Client: A single arginine on a helix stands out at this site, because nearly everything else a binder can reach there is strand or loop. The target is the META domain-containing protein from Paracoccus, possibly just one domain of it, and the binder is a nanobody. Here are the two chains, each numbered straight through from its first residue.

Target: MTSWPKLIPLLLMSACSTPELPEAQRINGVDWILVEMDGLPWGADVSLRIDGDRLTGVGPCNAYAAAQAATPPGFAARGIEPTDLPCADSERRRAEAEYIDRLGRVEAMRRDGSRLVLTGPGTEMIFAKREARGDEVF
Starting nanobody: EVQLVESGGGLVQTGDSLRLSCAASGSINRFDIMAWFRQAPGKQRELVARVTLGGSTDYADFAKVRFTISRDTAKQTVYLQMSSLRPEDTAVYYCAVAFGPDLYWGQGTQVTVSS

Predicted complex (target, then binder):
């Protein structure tokens, strides 16, 4: 009949769908927000960003950096170095100390859907992506 | 290298308002924390307020009602709006910014509140 059984263009459209690495599978360069610690909701403001061999983030009181000394799916925060801002709130100090201690125990990481999961001896942390923000409060 | 310039300090009367500004310049254009601290004569430097890159804010108890911190990411500038000023707020106010493990301080701006 017509060359229109050459709805082969439809097949080409299907074949042109090469898999892209979905944004939800990416770990590096994401602003990760801690939402669960050992199966319990986490309330304090904690973030993590992974950029190859460099870790950075914000704890309840201070910013921090560390080396990522392992190759994925391994995770090894080495030389965790927080800033030294004064912090009078004892609950924030305790939460920060707990997070830093637990981060030092992590040995593996994986992406689980939209979540980042860090695990190690006696430690499980679940992070969500920070929602996109275009504005700062003035 | 990071340079911080505070401005907006001065002599005011009890009940007045002031707005402090701190502009960051240099090679770093992403700060995890921007904050204001103050130091009165003979006292230790204390947190006034901080704002994180994610927009979370934290205030000292004395500042919770009367002061507002904000940041403008495009200008790399942090602000402190101070209202209902009291003589007890007299201090040098310092801008602080954090990038990874590094902490940078401004030279300070004097705020003096007379009765």
């Amino acid at each position: 009949m017509t060359s229109w059984p050459k709805l082969i263009p439809l097949l080409l459209m299907s074949a042109c769908s090469t898999p892209e690495l979905p944004e939800a599978q990416r770990i590096n360069g994401v602003d990760w927000i801690l939402v669960e610690m050992d199966g319990l909701p986490w309330g304090a403001d904690v973030s993590l960003r992974i950029d190859g061999d460099r870790l950075t983030g914000v704890g309840p009181c201070n910013a921090y950096a560390a080396a990522q000394a392992a190759t994925p799916p391994g995770f090894a925060a080495r030389g965790i170095e927080p800033t030294d801002l004064p912090c009078a709130d004892s609950e924030r100090r305790r939460a920060e100390a707990e997070y830093i201690d637990r981060l030092g125990r992590v040995e593996a990481m994986r992406r689980d859907g939209s979540r980042l999961v860090l695990t190690g001896p006696g430690t499980e942390m679940i992070f969500a992506k920070r929602e996109a923000r275009g504005d700062e409060v003035f | 290298e990071v340079q911080l310039v505070e401005s907006g300090g001065g002599l005011v009367q009890t009940g007045d308002s002031l707005r402090l500004s701190c502009a960051a310049s240099g090679s770093i254009n992403r700060f995890d924390i921007m904050a204001w601290f103050r130091q009165a004569p003979g006292k230790q430097r204390e947190l006034v307020a901080r704002v994180t890159l994610g927009g979370s804010t934290d205030y000292a108890d004395f500042a919770k009602v009367r002061f507002t911190i904000s940041r403008d990411t495009a200008k790399q500038t942090v602000y402190l709006q101070m209202s209902s000023l009291r003589p007890e707020d007299t201090a040098v106010y310092y801008c602080a910014v954090a990038f990874g493990p590094d902490l940078y301080w401004g030279q300070g701006t004097q705020v003096t509140v007379s009765s």

The arginine is the target's R92. What meets it, and what surrounds it?

Consultant: The binder's D58, in CDR2, forms a salt bridge with it, opposite charges side by side. The binder's R50 is also close, with the same charge as R92, but its side chain hydrogen-bonds to the backbone of the target's G59, P60 and C61. Elsewhere the contact is greasier. The binder's I33 touches the target's V58, N62, A63 and L85, while F37 and L103 also reach L85. One caution applies throughout: the structures and the verdicts on binding are all calculated, and no experiment stands behind them.

Client: Start with CDR3, then. The binder's L103 rests against the target's T83 and L85. What does the mutation L103→M do?

Consultant: It is predicted to weaken binding, so the starting design remains the best design so far. M103 still touches L85 but no longer T83, and the neighbouring P101 loses the target's E81. New contacts appear elsewhere, including one from the binder's L47 to the target's P86, without rescuing the prediction. Methionine is longer and more flexible than leucine, which may make it a looser fit here.

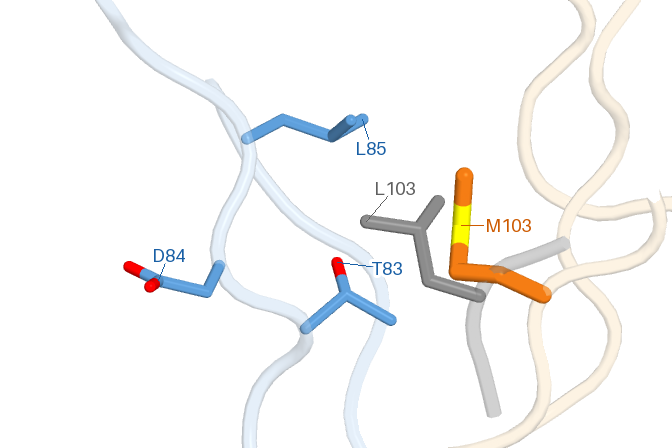
Close-up of L103→M, with the old side chain gray, the new one orange, and the target's T83, D84 and L85 in blue. Each close-up shows one of several predicted models, with close polar atoms joined by dashes; a bond that most other predictions lack is treated as absent in the text.

Client: Next is P101→I, also in CDR3. P101 sits against the target's A65 and E81.

Consultant: The mutation underperforms in silico, and P101 stays. Yet I101 touches more of the target than proline did: Y64, A65, P82 and T83, though not E81. The contacts don't explain this result. It is a useful warning that a longer list of neighbours need not mean better predicted binding.

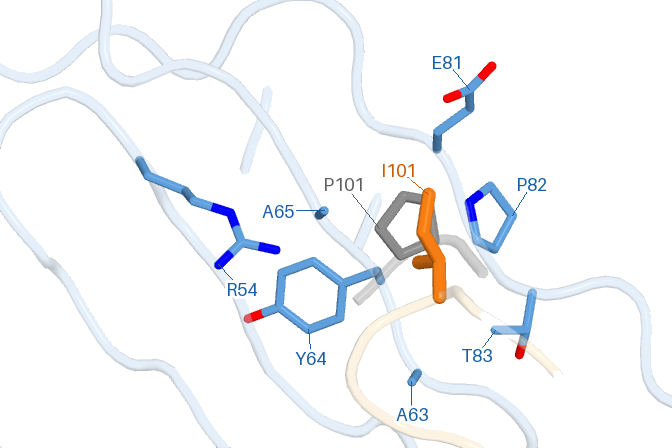
Close-up of P101→I beside the target's A63, Y64, A65, E81, P82 and T83.

Client: Now the centre of the site. I33, in CDR1, touches the target's V58, N62, A63 and L85. What about I33→Q?

Consultant: This one is predicted to be very harmful. The model no longer settles on a reliable placement for the complex, so no contacts can be read for Q33. The likely reason is polarity: glutamine puts an amide where isoleucine offered a purely greasy surface to V58, A63 and L85. I33 is kept.

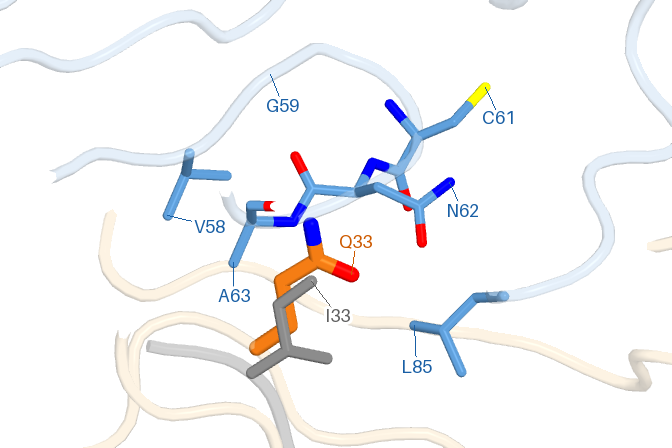
Close-up of I33→Q beside the target's V58, N62, A63 and L85.

Client: Round four is G100→R. Having no side chain, G100 only skims the target's T56, A63, Y64, A65 and T83.

Consultant: Affinity is expected to be reduced, so G100 remains. R100 does find partners, with a hydrogen bond to T56 and contact with T56, Y64 and A65. Those gains evidently don't pay for the change. Perhaps a large, charged side chain is simply too much for a spot where the binder had only glycine.

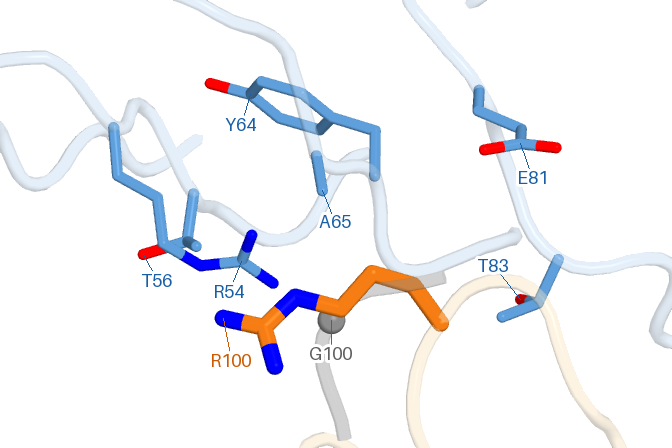
Close-up of G100→R beside the target's R54, T56, Y64 and A65.

Client: What of a much smaller change, A98→V? A98 lies in CDR3 and only grazes the target's A63 and T83.

Consultant: Small as it is, it is predicted to weaken binding greatly, and A98 stays. V98 still only grazes the target, now at A63, T83 and L85. Meanwhile the binder's I33 loses A63 and P101 loses E81. The added bulk may be nudging those neighbours out of place, though that is an inference.

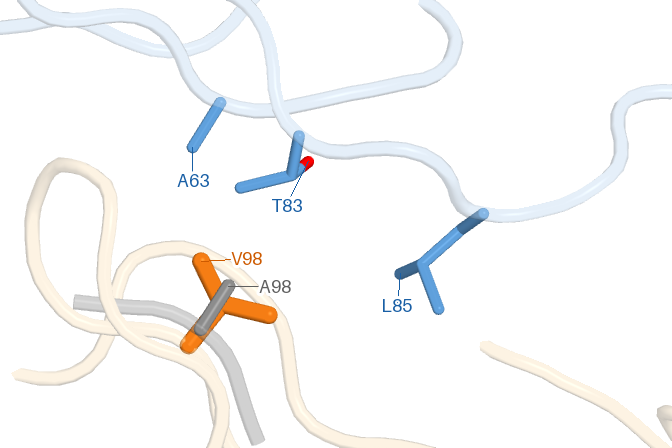
Close-up of A98→V beside the target's A63, T83 and L85.

Client: Move to CDR2 and G54→L. G54 comes near the target's R130 and does little else.

Consultant: Here predicted binding is improved, and the best design so far now carries L54. The new side chain touches the target's I33, D45, S47, V58 and R130. A plausible reason is that leucine covers a greasy patch, notably I33 and V58, that glycine left open. The binder's T73 also gains a backbone-to-backbone hydrogen bond with the target's E136. A similar bond from R71 to F138 appears too, but it also accompanied several weaker mutations, so it says little.

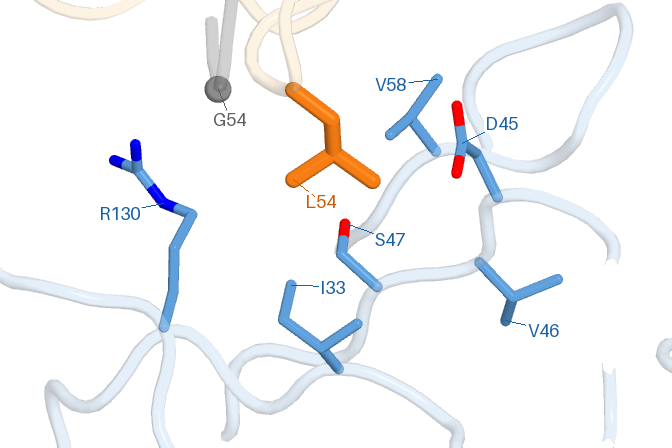
Close-up of G54→L beside the target's I33, D45, S47, V58 and R130.

Client: With L54 in place, consider T52→A, also in CDR2. T52 touches the target's V58.

Consultant: The mutation is expected to reduce affinity, so T52 stays. A52 has no lasting contact with the target. L54 shifts as well, losing D45 and S47 while picking up D31, and the binder's L47 lets go of P86. Alanine is probably too short to fill the space beside V58.

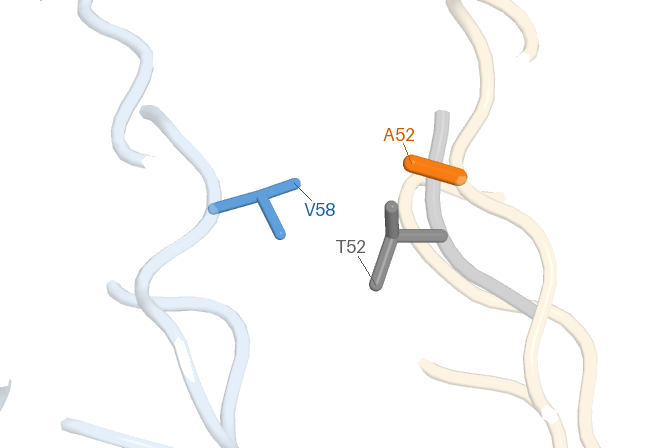
Close-up of T52→A beside the target's V58.

Client: Back to L103, this time as L103→T. The leucine touches the target's T83 and L85.

Consultant: In silico, this underperforms the best design so far by a wide margin, and L103 is retained. T103 merely brushes T83, D84 and L85. Threonine is shorter than leucine and carries a hydroxyl, so it likely offers L85 too little greasy surface.

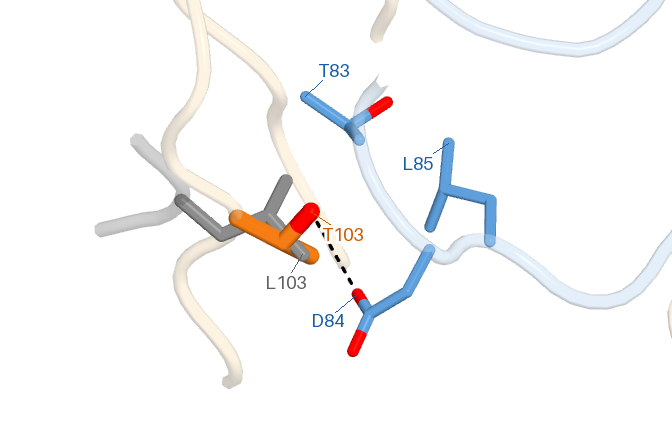
Close-up of L103→T beside the target's T83, D84 and L85.

Client: And I33→E? The isoleucine has the same four neighbours as before: the target's V58, N62, A63 and L85.

Consultant: It is predicted to be severely harmful, and again the model gives no dependable arrangement of the two proteins. A negative charge is probably costly among such greasy neighbours, with no positive partner evident at this spot. I33 is still in place.

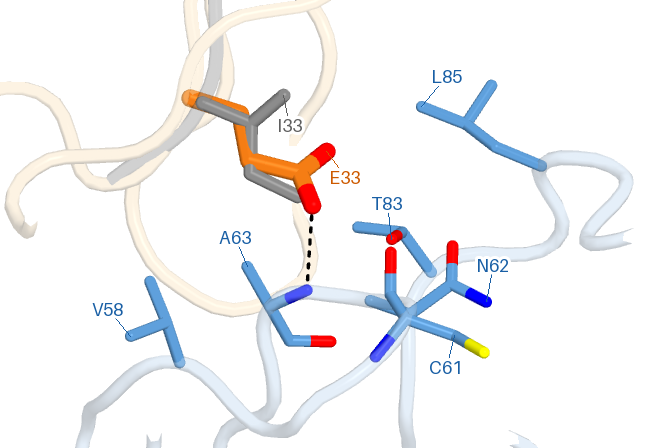
Close-up of I33→E beside the target's V58, N62, A63 and L85.

Client: Then I33→L, which keeps the same atoms but branches them differently?

Consultant: This mutation is predicted to strengthen binding, so L33 joins L54 in the best design so far. Curiously, the contact list gets shorter: L33 touches N62 and L85, but no longer V58 or A63, and the binder's D32 loses A63. The contacts therefore don't explain the gain. Leucine may suit the shape of this pocket better, but that is only a guess.

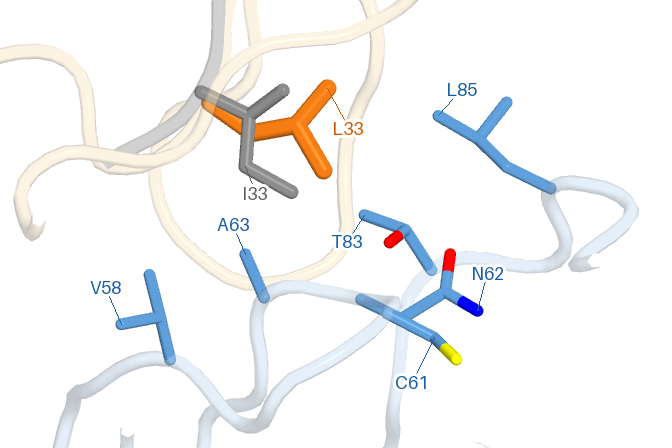
Close-up of I33→L beside the target's V58, N62, A63 and L85.

Client: What about L53→G in CDR2? L53 uses its side chain against the target's R130 and its backbone to hydrogen-bond to the same residue.

Consultant: Predicted binding is reduced, and L53 stays. G53 keeps the backbone hydrogen bond but has no side chain to lay against R130. That missing contact is the simplest explanation, although glycine also makes a loop more flexible.

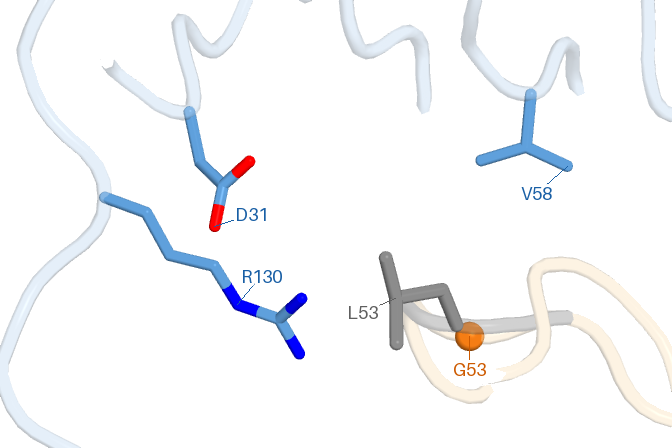
Close-up of L53→G beside the target's D31, V58 and R130.

Client: Turn to CDR1 and D32→Y. D32 touches the target's G57 and V58.

Consultant: The mutated design outperforms its parent in silico, so Y32 is carried forward with L33 and L54. Y32 keeps G57 and V58, then adds T56, both by contact and by a hydrogen bond. A larger aromatic side chain that can also hydrogen-bond plausibly suits this mixed stretch of strand better than a small charged one. Nearby, the binder's D58 now touches the target's C87 and A88. One blemish is that the binder's D102 comes close to E81, which has the same charge.

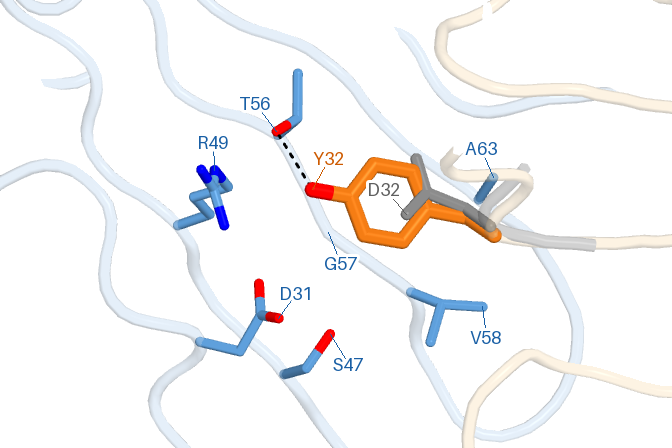
Close-up of D32→Y beside the target's T56, G57, V58 and A63.

Client: That brings D58 back into view. It now touches the target's C87 and A88, and its side chain hydrogen-bonds to the backbone of A88. What does D58→Q do?

Consultant: It is expected to reduce affinity sharply, so D58 remains. Q58 only grazes C87, A88, D89 and R92, and the hydrogen bond to A88 is gone. Glutamine is nearly the same kind of polar residue but is longer and has no charge. The lost hydrogen bond probably matters, and the lost negative charge near R92 may too.

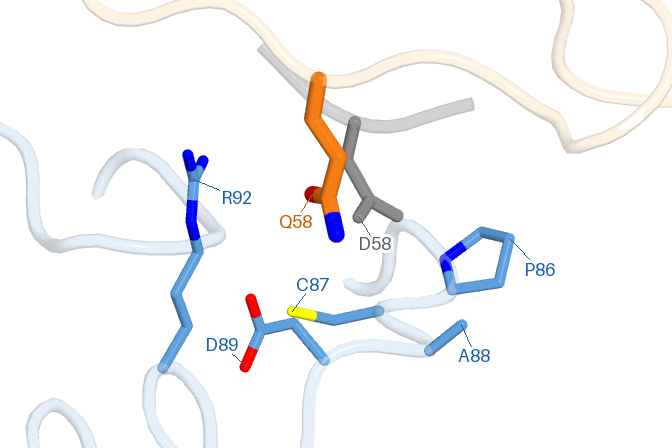
Close-up of D58→Q beside the target's P86, C87, A88, D89 and R92.

Client: Now Y32→V. The tyrosine touches the target's T56, G57 and V58 and hydrogen-bonds to T56.

Consultant: Predicted binding is much reduced, and Y32 stays. V32 touches only V58. The binder's L33 gains A63 and L103 gains T83, but D58 loses both C87 and A88. Valine is greasy yet small and cannot make the hydrogen bond, so it likely gives up too much. Whether the ring or the hydroxyl matters more can't be told from this.

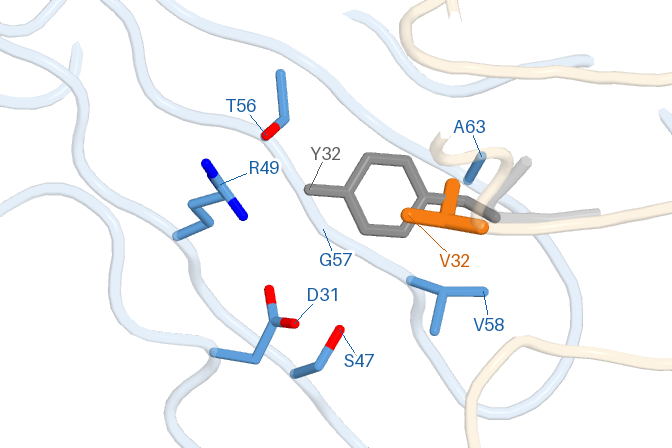
Close-up of Y32→V beside the target's T56, G57, V58 and A63.

Client: And L33→D, where leucine touches the target's N62 and L85?

Consultant: This is predicted to be very harmful, and the model once more fails to place the partners reliably. As with I33→E, a negative charge probably sits badly where a greasy side chain belongs. L33 is kept.

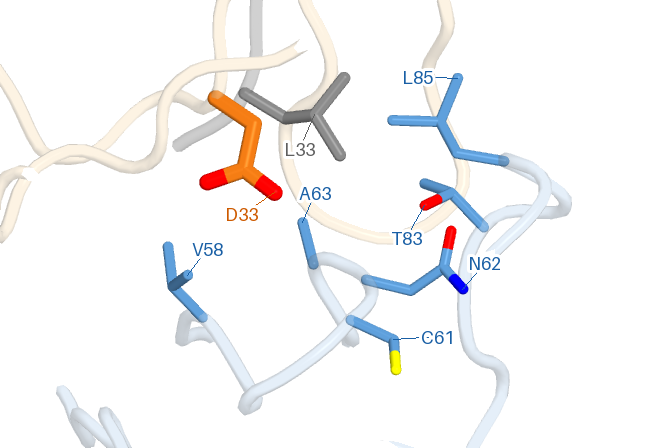
Close-up of L33→D beside the target's V58, N62, A63 and L85.

Client: Consider L53→N. L53 lies against the target's R130.

Consultant: Predicted binding is essentially unchanged. With no improvement to carry forward, L53 remains. N53 swaps the side-chain contact for a backbone hydrogen bond to R130, while the binder's L33 loses L85. Asparagine is polar, so this edge of the site seems to tolerate more than a greasy residue.

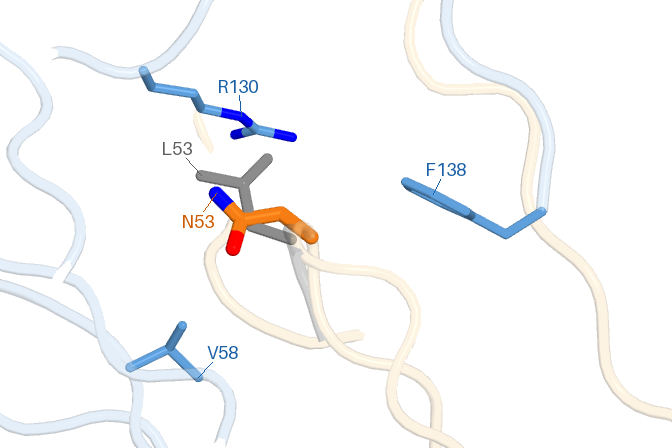
Close-up of L53→N beside the target's V58, R130 and F138.

Client: Does an aromatic residue work at the centre, as L33→Y? The leucine still touches N62 and L85.

Consultant: The change is predicted to weaken binding severely, again with no trustworthy placement of the complex. Tyrosine is much bulkier than leucine and brings a hydroxyl, so it probably doesn't fit this pocket. L33 stays.

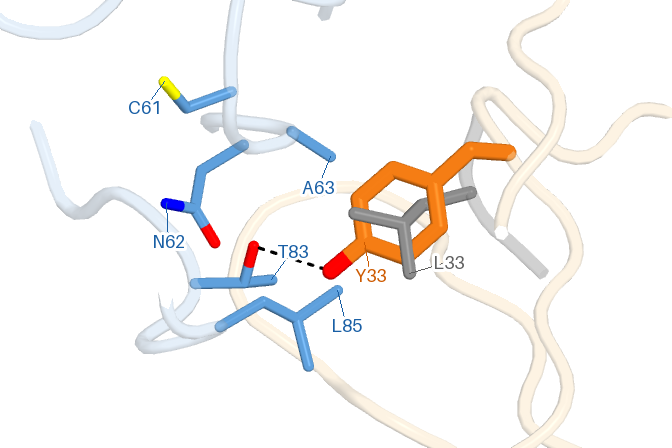
Close-up of L33→Y beside the target's N62, A63 and L85.

Client: And G100→R again, now that the surroundings have changed? G100 skims the target's R54, A63, A65 and T83.

Consultant: It is predicted to be harmful here too, and by more than in the starting design. This time the model finds no convincing arrangement, so G100 remains. Bulk and charge are again the likely trouble. Y32 now also occupies T56, which R100 used in the earlier round.

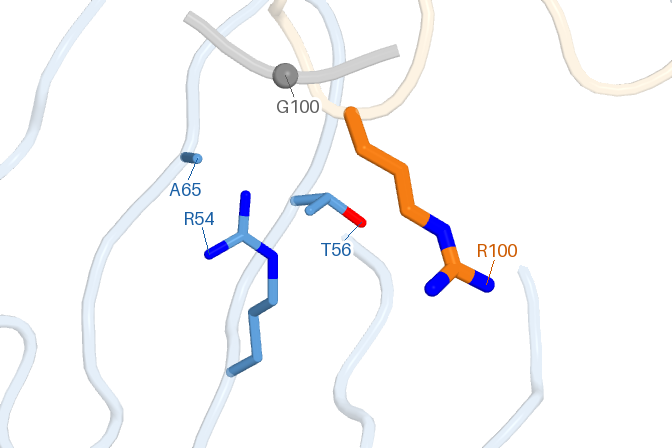
Close-up of G100→R beside the target's R54, T56 and A65.

Client: Which design stands at the end?

Consultant: The one carrying D32→Y, I33→L and G54→L. It is predicted to bind far better than the start, and its modelled interface is a confident one.

Final nanobody: EVQLVESGGGLVQTGDSLRLSCAASGSINRFYLMAWFRQAPGKQRELVARVTLLGSTDYADFAKVRFTISRDTAKQTVYLQMSSLRPEDTAVYYCAVAFGPDLYWGQGTQVTVSS

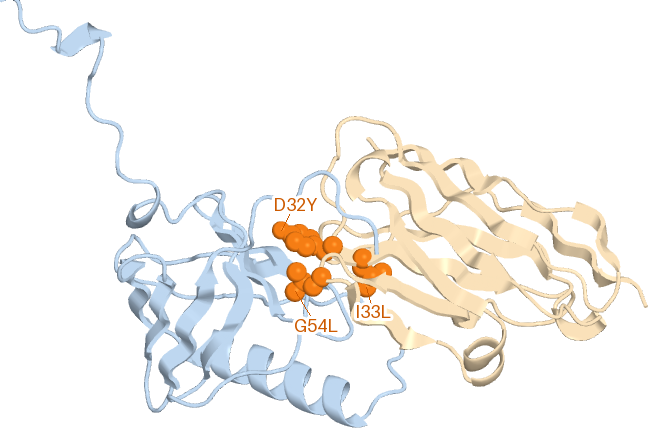
The whole final complex, with the target pale blue, the binder pale orange, and the side chains that differ from the start shown as orange spheres.

Client: So what does this target want from a binder?

Consultant: The predictions favor a greasy, well-fitted centre with polar contacts around it. At position 33, use a medium-sized aliphatic residue: leucine is preferred to isoleucine, while Q, E, D and Y all fail badly. At 103, keep leucine to meet the target's L85, since both M and T score as weaker. At 54, leucine is favored over glycine, covering the target's I33 and V58.

Around that centre, position 32 favors tyrosine, which reaches T56, G57 and V58; aspartate is weaker and valine much weaker than tyrosine. Position 52 favors threonine over alanine beside V58. Position 58 favors aspartate, which hydrogen-bonds to the backbone of A88 close to R92. Position 53 is more forgiving: leucine and asparagine come out level, but glycine is worse.

Avoid polar, charged or oversized residues at 33, and avoid added bulk at 98 and 100, where alanine and glycine are preferred to valine and arginine. Keep proline at 101 rather than isoleucine, though the reason is unclear.

Some contacts remain untested. The binder's R50 hydrogen-bonds to the backbone of C61 and P86 and looks worth keeping. Its R30 and D102 sit near the like-charged R49 and E81, so they are reasonable places to look next. Whether any of these designs truly binds is still unknown.